How does a binder hold a surface where greasy side chains, acidic groups and exposed backbone lie side by side? Nonpolar patches need cover, while any polar group cut off from water needs a new partner. That is the problem posed by this site on a bacterial DUF1638 domain-containing protein, and the binder here is a nanobody. All structures and outcomes below come from computation, not from experimental measurement.

Target sequence: MTESGPCPPTLVVCSVFAAEVEALWQIHWPALRIRVVRSMLHVCPARLGEQLEAIVEEERRSGRGVVLVYGDCYVGMRQLAAQPGVVLTKGANCAELLLGRERYRRDARDGAYFLLPEWAQRGERFFAHELGLDRANARGLMGDLHRLIVYLDTGMLPVPQEKLRAIADYCGLPWESRATPLDCLHSAISEALGRLDESVIAG

Starting nanobody: QVQLVESGGGLVRTGGSLRLSCAASGSINRDHVFKWYRQAPGLQREWIATIIGGDRAKYASSVEGRFTGSRENEETVYLYLNNLEPEDTAVYYCEVFNIRRFLFYWGQGTQVTVSS

Structure prediction before any mutation:
Amino acid sequence: MTESGPCPPTLVVCSVFAAEVEALWQIHWPALRIRVVRSMLHVCPARLGEQLEAIVEEERRSGRGVVLVYGDCYVGMRQLAAQPGVVLTKGANCAELLLGRERYRRDARDGAYFLLPEWAQRGERFFAHELGLDRANARGLMGDLHRLIVYLDTGMLPVPQEKLRAIADYCGLPWESRATPLDCLHSAISEALGRLDESVIAG
Amino acid sequence: QVQLVESGGGLVRTGGSLRLSCAASGSINRDHVFKWYRQAPGLQREWIATIIGGDRAKYASSVEGRFTGSRENEETVYLYLNNLEPEDTAVYYCEVFNIRRFLFYWGQGTQVTVSS
């Protein structure tokens, strides 16, 4: 069967960068479907897996291909993406998807802790509640693993300087904002869409 | 490379409405996203909206529900200001940026004055 289906594929997106992906989607792929999944931190990875599996099953039963705009976020992610008509973007996590592999690896080696805009909007509550780290534990862990907090400024929202100062003080680290153009995220989604088309043809 | 001209500002009474326009020219394309800011005398510039496309936009909490942004085409966006209050008095600025290249351009601003 070589006939193209009438159903455009669906982008399934983590809420932590939904604004960025929605902008790219509306500009470059407005015919695709988009589904945003509420961010679930590592404290609840089983619930993320259940939600993604349910969404993928629903889209596949409707005859639609799926691009998962995610890193390798839970143990079942690669198995989920191995299904016919399902493709996962290449990247370890959301920060790598935004920065690209080269910039991500260089900045991480230099001690960066990457802070996405959606996380920064939560202020120090992100560390206290989402990560379960009180001030003393945050300072200890962050100082052992990192040298600075790097806010990924995608230009979609203003840089939340007050909240970044509060986060930096909470963690005992300096902070800076770095320009994060969306060209790498665009390329990651485009590449995955290309693989999806090949998967549909072959499968 | 990109020039922006804001228009539509003026004097209006409390509770009134205005439509602001931002017209872009030069090397503008669909990767350019428009933002609105405002600056009252003696205050820092305040972000108020990011216009992604069509009627899709993000708003600051201070204006959500009262202001509506839209994009007519690649070169033109509007900001509809409703239920205006004296604290909305400011110079309103349009900014455009390329989301894939992180390049920004600003307009010269348009004055909005809300009288009681």
């Amino acid at each position: 069967m070589t006939e193209s289906g009438p159903c455009p594929p669906t982008l399934v997106v983590c809420s932590v960068f939904a604004a960025e992906v929605e902008a790219l989607w509306q500009i470059h792929w407005p015919a695709l479907r988009i589904r945003v999944v509420r961010s679930m931190l590592h404290v609840c990875p089983a619930r993320l897996g259940e939600q993604l599996e349910a969404i993928v099953e629903e889209e596949r039963r409707s005859g639609r291909g799926v691009v998962l705009v995610y890193g390798d976020c839970y143990v079942g992610m690669r198995q989920l993406a191995a299904q016919p008509g399902v493709v996962l973007t290449k990247g370890a996590n959301c920060a790598e998807l935004l920065l690209g592999r080269e910039r991500y690896r260089r900045d991480a080696r230099d001690g960066a802790y990457f802070l996405l805009p959606e996380w920064a909007q939560r202020g120090e509550r992100f560390f206290a509640h989402e990560l379960g780290l009180d001030r003393a534990n945050a300072r200890g862990l962050m100082g052992d693993l990192h040298r600075l907090i790097v806010y990924l400024d995608t230009g979609m929202l203003p840089v939340p300087q007050e909240k970044l100062r509060a986060i930096a003080d909470y963690c005992g680290l300096p902070w800076e904002s770095r320009a994060t153009p969306l060209d790498c995220l665009h390329s990651a989604i485009s590449e995955a869409l290309g693989r999806l088309d090949e998967s549909v043809i072959a499968g | 490379q990109v020039q922006l001209v804001e228009s539509g500002g003026g004097l209006v009474r409390t509770g009134g409405s205005l439509r602001l326009s931002c017209a872009a020219s030069g090397s503008i394309n669909r990767d350019h996203v428009f933002k609105w800011y405002r600056q009252a005398p003696g205050l820092q510039r305040e972000w108020i909206a990011t216009i992604i496309g069509g009627d899709r936009a993000k708003y600051a909490s201070s204006v959500e529900g009262r202001f509506t942004g839209s994009r007519e085409n690649e070169e033109t966006v509007y900001l509809y200001l409703n239920n205006l209050e004296p604290e909305d008095t400011a110079v309103y600025y349009c900014e455009v940026f390329n989301i894939r290249r992180f390049l920004f351009y600003w307009g010269q601003g348009t004055q909005v004055t809300v009288s009681s």

Residues are numbered sequentially along each chain, not by an antibody scheme. The nanobody's CDR1 meets the helical stretch around target Ile27 and His28, and CDR2 lies between that stretch and the target loop from Thr154 to Pro158. CDR3 reaches this loop and the target segment from Ala179 to His186. Each variant is compared with its parent, the best design so far.

## Positions 53 and 102

What does G53R/F102N do to the starting design? It is predicted to diminish binding. In the parent, the backbone of Gly53 in CDR2 hydrogen-bonds to target Gln26, and Phe102 in CDR3 rests against target Asp153, Thr154, Ala179 and Pro181. The variant cannot be placed reliably on the target, so its contacts are unknown. Crowding by arginine and loss of the ring are both plausible causes.

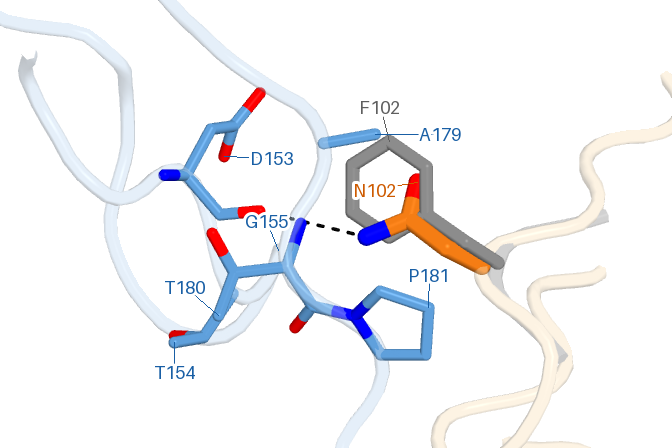
F102N near target Asp153, Thr154, Ala179 and Pro181, with the old side chain in gray, the new one in orange and target residues in blue. In every panel, a dashed line is a polar contact in that particular model; some don't hold up in repeat predictions, and the text doesn't count them.

## Positions 52 and 102

How does I52G/F102N fare? It ranks lower than the parent, with no dependable binding geometry. Ile52 in CDR2 covers target Ala23 and Met156, which glycine has no side chain to do. Both substitutions remove nonpolar surface, and their effects cannot be separated.

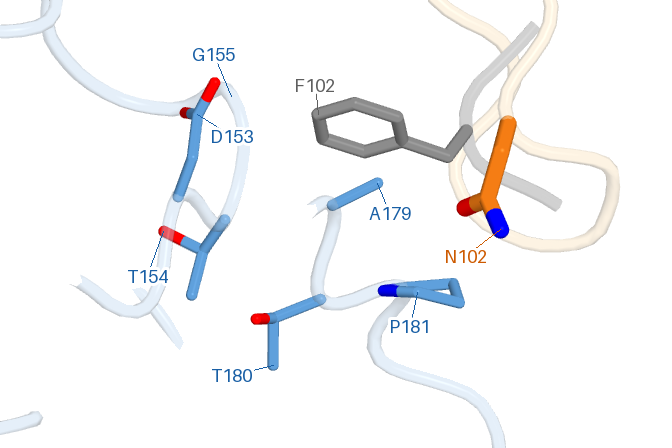
F102N, overlaid on the parent's pose, beside target Asp153, Thr154, Ala179 and Pro181.

## Position 99

What happens with I99F? This substitution is computed to be unfavorable. Ile99 in CDR3 nestles against target Leu24 and Leu182 and forms a backbone-to-backbone hydrogen bond with Leu182. The variant's position is uncertain, but since phenylalanine is also hydrophobic, shape is the likely issue. A wide, rigid ring may not fit where the backbones come this close.

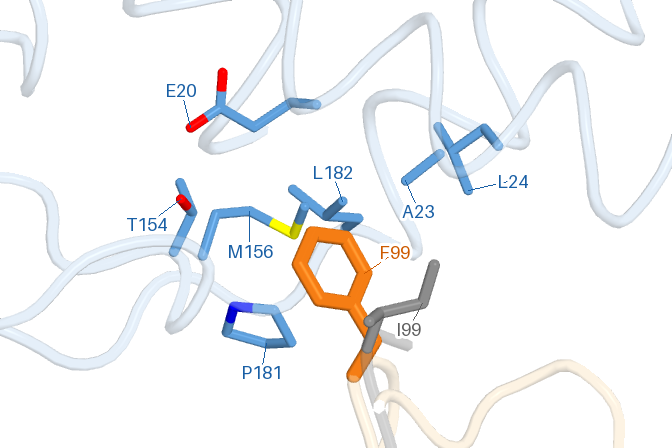
I99F, overlaid on the parent's pose, among target Leu24, Met156 and Leu182.

## Positions 31 and 104

What is the effect of D31R/F104A? Predicted binding is reduced. Asp31 in CDR1 hydrogen-bonds to target His28, whereas Phe104 in CDR3 only grazes target Gly155. Arginine reverses the charge beside the histidine, and alanine could leave CDR3 less well supported. No trustworthy complex emerges to decide between these readings.

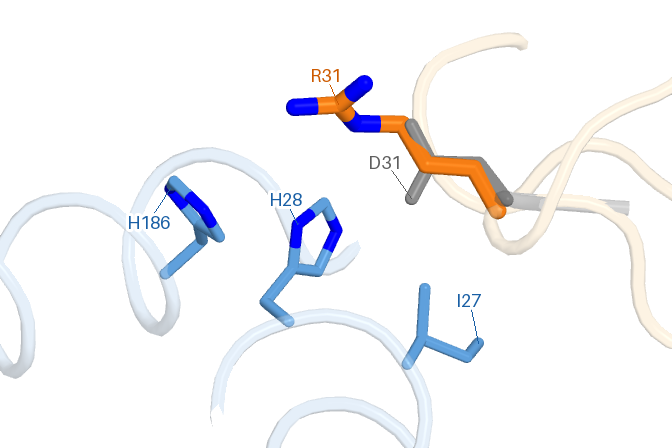
D31R, overlaid on the parent's pose, near target Ile27, His28 and His186.

## Position 50

Does T50N change the prediction? Yes, the variant comes out behind. Thr50 in CDR2 hydrogen-bonds to the backbone of target Met156, and with asparagine the nanobody finds no convincing placement. An amide can also form hydrogen bonds, but it holds its polar atoms farther out, which may spoil the match to a fixed backbone partner.

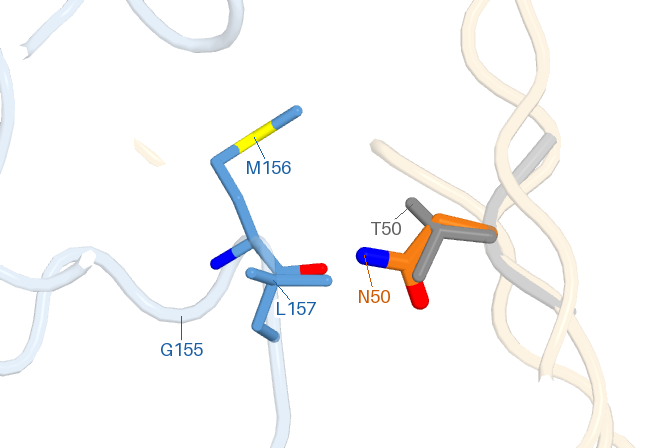
T50N, overlaid on the parent's pose, beside target Gly155, Met156 and Leu157.

## Positions 56 and 100

Where does R56F/R100K stand? It is predicted to boost binding greatly and becomes the parent. Arg56 in CDR2 forms a salt bridge with target Glu22 and lies against Trp25 and Gln26. Phe56 gives up the bridge and rests on Glu22 and Gln26. In CDR3, Lys100 keeps arginine's contacts with target Asp183 and His186, and also touches and hydrogen-bonds to His28. Binder Ile99 loses its contact with target Leu24.

An exposed salt bridge competes with water, so a ring covering the helix may be worth more. The slimmer lysine may also fit better between the histidines. The gain belongs to the pair.

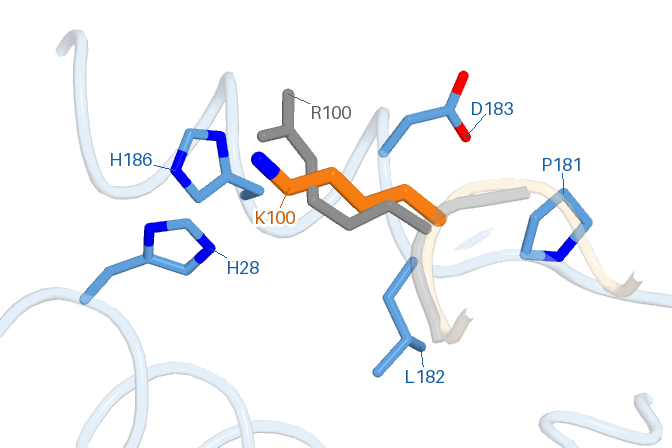
R100K among target His28, Asp183 and His186.

## Positions 31 and 101

What follows from D31N/R101N? The variant ranks far lower, and its placement is unresolved. Asparagine keeps the size of Asp31 but removes the charge facing target His28. Arg101 in CDR3 merely brushes target Pro181, so little direct contact is at stake there. Both variants that replace Asp31 fall behind, hinting that the carboxylate matters, though each carries another substitution.

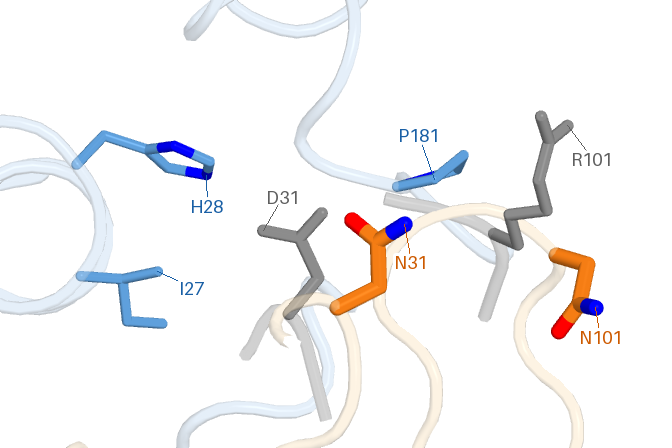
D31N/R101N, overlaid on the parent's pose, with target Ile27, His28 and Pro181.

## Positions 56 and 102

How does F56R/F102N compare? Predicted binding is sharply reduced. Arg56 recovers its salt bridge with target Glu22 and its contact with Trp25, and binder Ile99 again touches target Leu24. Asn102 hydrogen-bonds to the backbone of target Asp153 and meets Ala179 and Pro181, but lacks the ring's packing against Asp153 and Thr154. The added polar contacts apparently do not repay the loss of both aromatic rings.

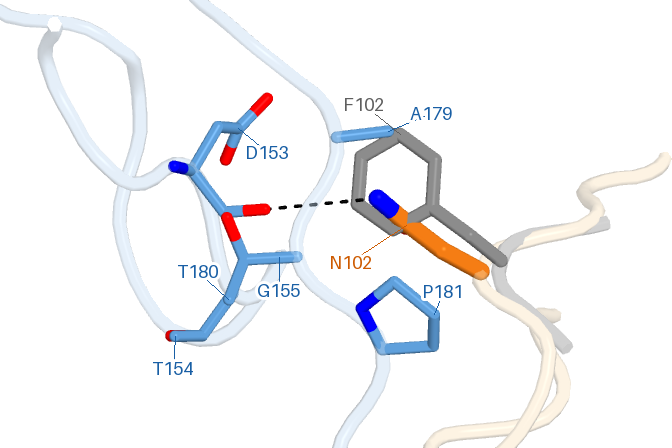
F102N against target Asp153, Thr154, Ala179 and Pro181.

## Position 58

What does K58Y do? It is computed to be favorable and is carried forward. In the parent, Lys58 in CDR2 lies on target Ala19 and forms a salt bridge with Glu22. Tyr58 stays on Ala19 and hydrogen-bonds to both its backbone and Glu22. Tyrosine probably suits this spot because one fairly rigid side chain offers a ring to the alanine and a hydroxyl to the polar groups beside it.

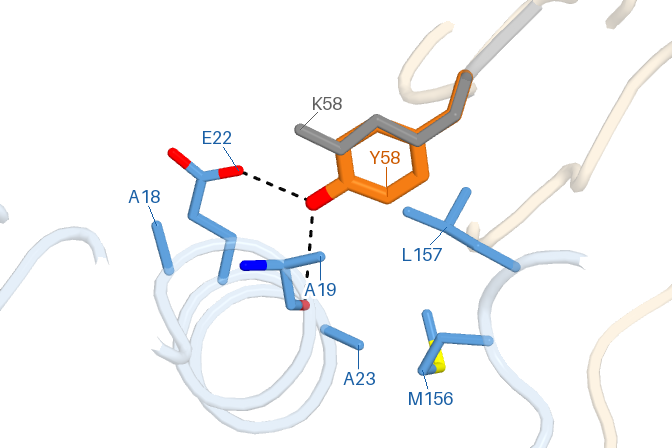
K58Y beside target Ala19, Glu22 and Leu157.

## Position 102

What about F102N alone? It comes out behind in the prediction. Phe102 spans target Asp153, Thr154, Gly155, Ala179 and Pro181, while Asn102 retains only Ala179. Binder Tyr58 gains contact with target Met156, without making up the difference. With the substitution isolated, the likely explanation is that a small amide leaves this broad patch uncovered.

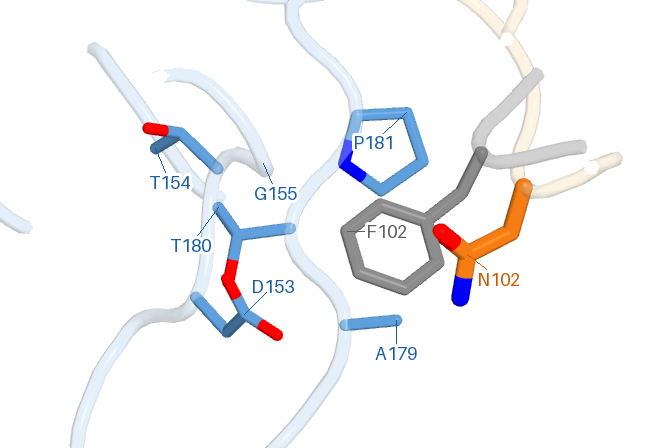
F102N facing target Asp153, Thr154, Gly155, Ala179 and Pro181.

## Positions 50 and 56

How does T50D/F56Y rank? It falls far below the parent in the prediction, and no reliable complex forms in the model. Aspartate replaces the hydroxyl that bonds to the backbone of target Met156 with a charge that is costly to bury. Tyrosine adds a hydroxyl to the ring lying on target Glu22 and Gln26. The earlier T50N result casts suspicion on position 50, but Tyr56 is not tested separately.

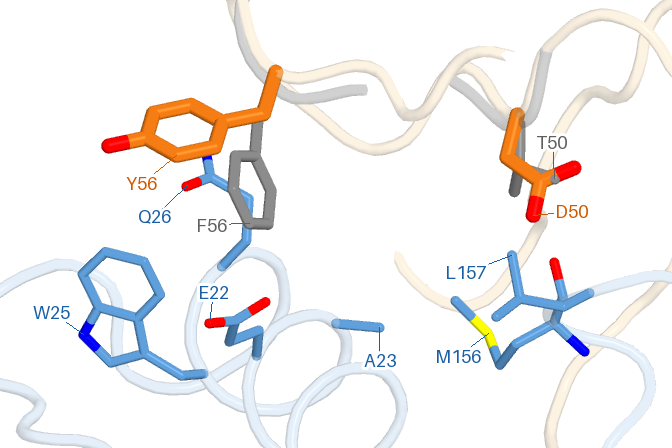
T50D/F56Y, overlaid on the parent's pose, with target Glu22, Gln26 and Met156.

## Position 58 again

What is the result of Y58H? The substitution is predicted to diminish binding. Tyr58 packs against target Ala19 and hydrogen-bonds to its backbone and to Glu22, whereas His58 hardly reaches either residue. Histidine is also aromatic and polar, so the shortfall is probably one of length.

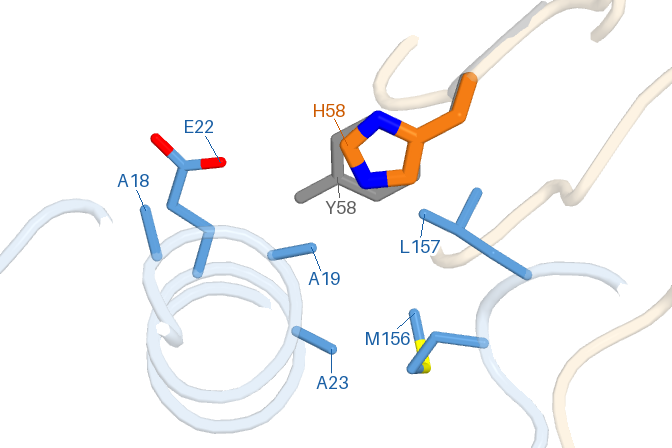
Y58H near target Ala19 and Glu22.

## Positions 53 and 99

What comes of G53S/I99D? The pair is computed to be strongly unfavorable, leaving the binding mode undefined. In this parent Gly53 only skims target Gln26, although a glycine can still matter to loop shape. Ile99 holds target Leu182 by side-chain packing and a backbone hydrogen bond. A carboxylate against that leucine is a plausible liability, but the serine may contribute.

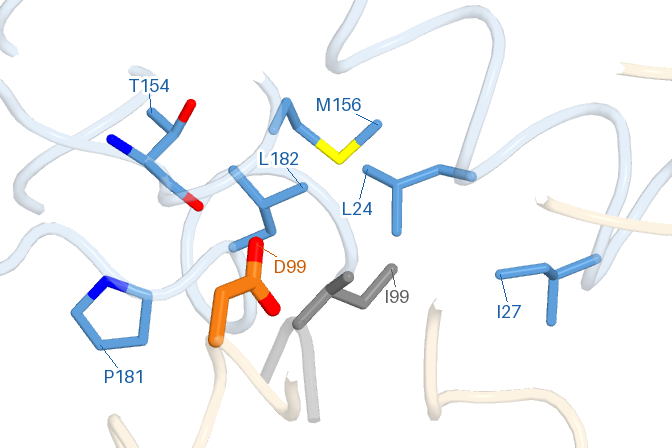
I99D, overlaid on the parent's pose, among target Leu24, Ile27 and Leu182.

## Positions 97 and 100

How does F97H/K100G perform? It ranks much lower. Phe97 in CDR3 lies on target Thr154 and Gly155, while His97 keeps only Gly155 and adds a hydrogen bond to its backbone. Gly100 gives up lysine's hold on target His28, Asp183 and His186, leaving faint contact around Pro181 to Asp183. Binder Arg30 also loses its hydrogen bond to His28. The emptied space at position 100 seems the larger disruption, though neither substitution is isolated.

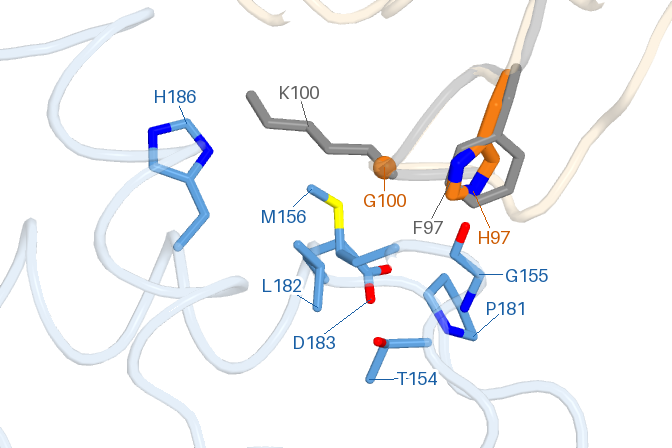
F97H/K100G with target Thr154, Gly155, Asp183 and His186.

## Positions 97 and 104

What does F97L/F104I bring? Predicted binding is improved, and this variant becomes the parent. Leu97 keeps the contact with target Gly155 but drops the one with Thr154. Neither phenylalanine nor isoleucine at position 104 touches the target consistently. The contacts do not explain the gain, which might reflect how CDR3 packs against the rest of the nanobody.

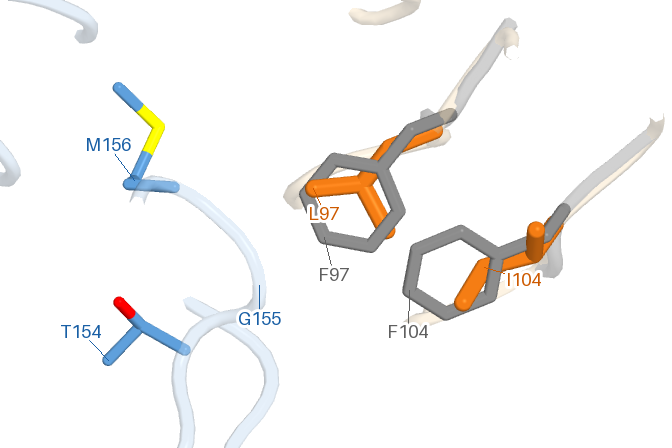
F97L/F104I near target Thr154, Gly155 and Met156.

## Positions 58 and 100

Where does Y58M/K100Y land? It comes out far behind in the prediction. Met58 keeps target Ala19 but loses tyrosine's contact with Leu157 and hydrogen bond to Glu22. Tyr100 packs against target Leu24, Leu182, Asp183 and His186 and hydrogen-bonds to His28 and His186. Elsewhere, binder Arg30 loses its bond to target His28, Ile52 leaves target Met156, and Phe102 leaves target Pro181. The bulky ring may make its own contacts at the expense of the overall fit, and the missing hydroxyl at position 58 may add to the cost.

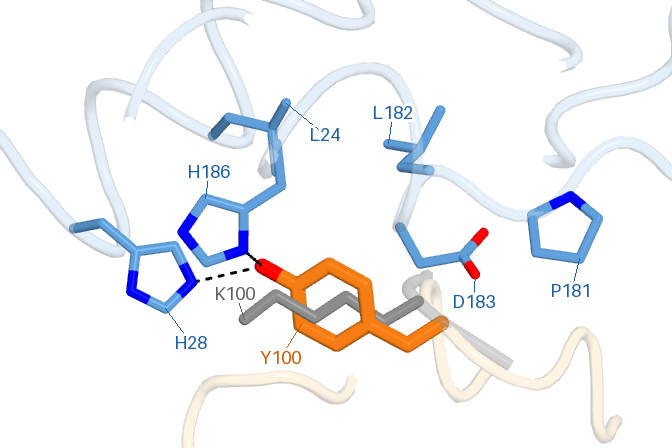
K100Y among target Leu24, His28, Leu182, Asp183 and His186.

## Positions 52 and 102 again

How does I52Y/F102L turn out? It is predicted to diminish binding severely, with no credible placement on the target. In the parent, Ile52 sits among target Ala23, Gln26, Ile27 and Met156, where tyrosine may be too large. Leucine is nonpolar but may cover less of the patch from target Asp153 across to Pro181 than Phe102 does. Either substitution could be responsible.

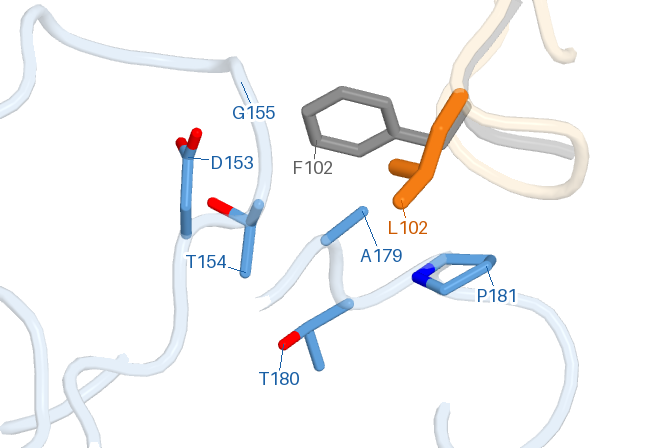
F102L, overlaid on the parent's pose, beside target Asp153, Thr154, Ala179 and Pro181.

## Positions 97 and 100 again

What does L97G/K100A do? Predicted binding is greatly reduced. Gly97 has no lasting target contact where leucine covers Gly155. Ala100 only grazes target Pro181 and Asp183, whereas lysine lies against His28, Asp183 and His186. Binder Arg30 again loses its hydrogen bond to His28, as in the other variants that replace Lys100, which suggests that lysine helps organize this corner.

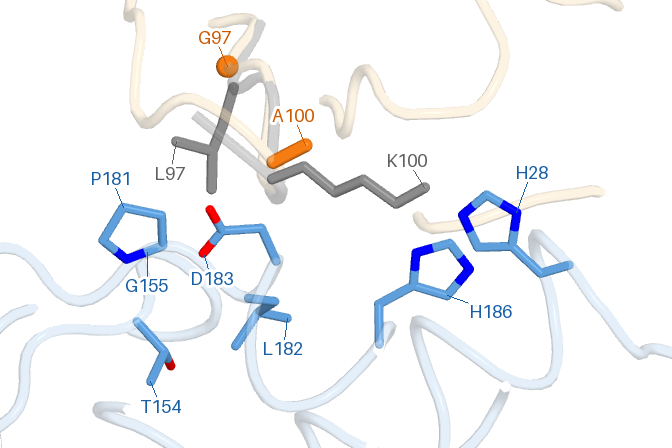
L97G/K100A with target His28, Gly155, Asp183 and His186.

## What the predictions favor

The best design overall carries R56F/K58Y/F97L/R100K/F104I. It ranks far higher than the starting nanobody, and its interface is modelled with confidence.

Final sequence: QVQLVESGGGLVRTGGSLRLSCAASGSINRDHVFKWYRQAPGLQREWIATIIGGDFAYYASSVEGRFTGSRENEETVYLYLNNLEPEDTAVYYCEVLNIKRFLIYWGQGTQVTVSS

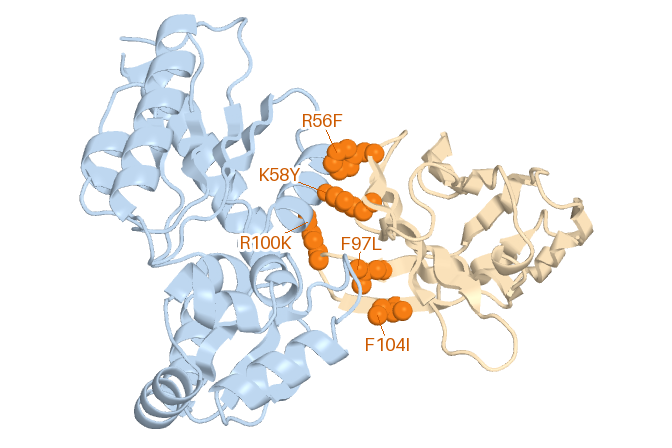
The final complex, with the target in pale blue, the binder in pale orange and the side chains that differ from the start as orange spheres.

Along the target helix, the predictions favor binder Tyr58, long enough to cover Ala19 and hydrogen-bond to Glu22. The best design adds Phe56 over target Glu22, Trp25 and Gln26, and keeps the compact Ile52 between the helix and target Met156. Around target His28, it retains Arg30 and Asp31 and uses the long, slender Lys100, which also reaches target Asp183 and His186. The evidence for these positions, apart from 58, comes from paired substitutions or retained contacts.

On the target loop, the predictions favor the short hydroxyl side chain of binder Thr50 against the Met156 backbone. Binder Lys35 and Leu97 meet target Gly155, and framework Trp47 covers target Leu157 and Pro158. CDR3 does best with a branched aliphatic Ile99 on target Leu182 and a broad Phe102 ring bridging target Asp153 to Gly155 with Ala179 and Pro181.

The clearest things to avoid, each tested alone, are asparagine at binder position 50 or 102, histidine at 58 and phenylalanine at 99. Paired substitutions also caution against replacing Asp31 or Gly53, placing aspartate at 50 or 99, and making 52 or 100 tiny or aromatic. Throughout, the predictions favor side chains that fit and cover this surface, and an added hydrogen bond or salt bridge does not by itself bring a gain.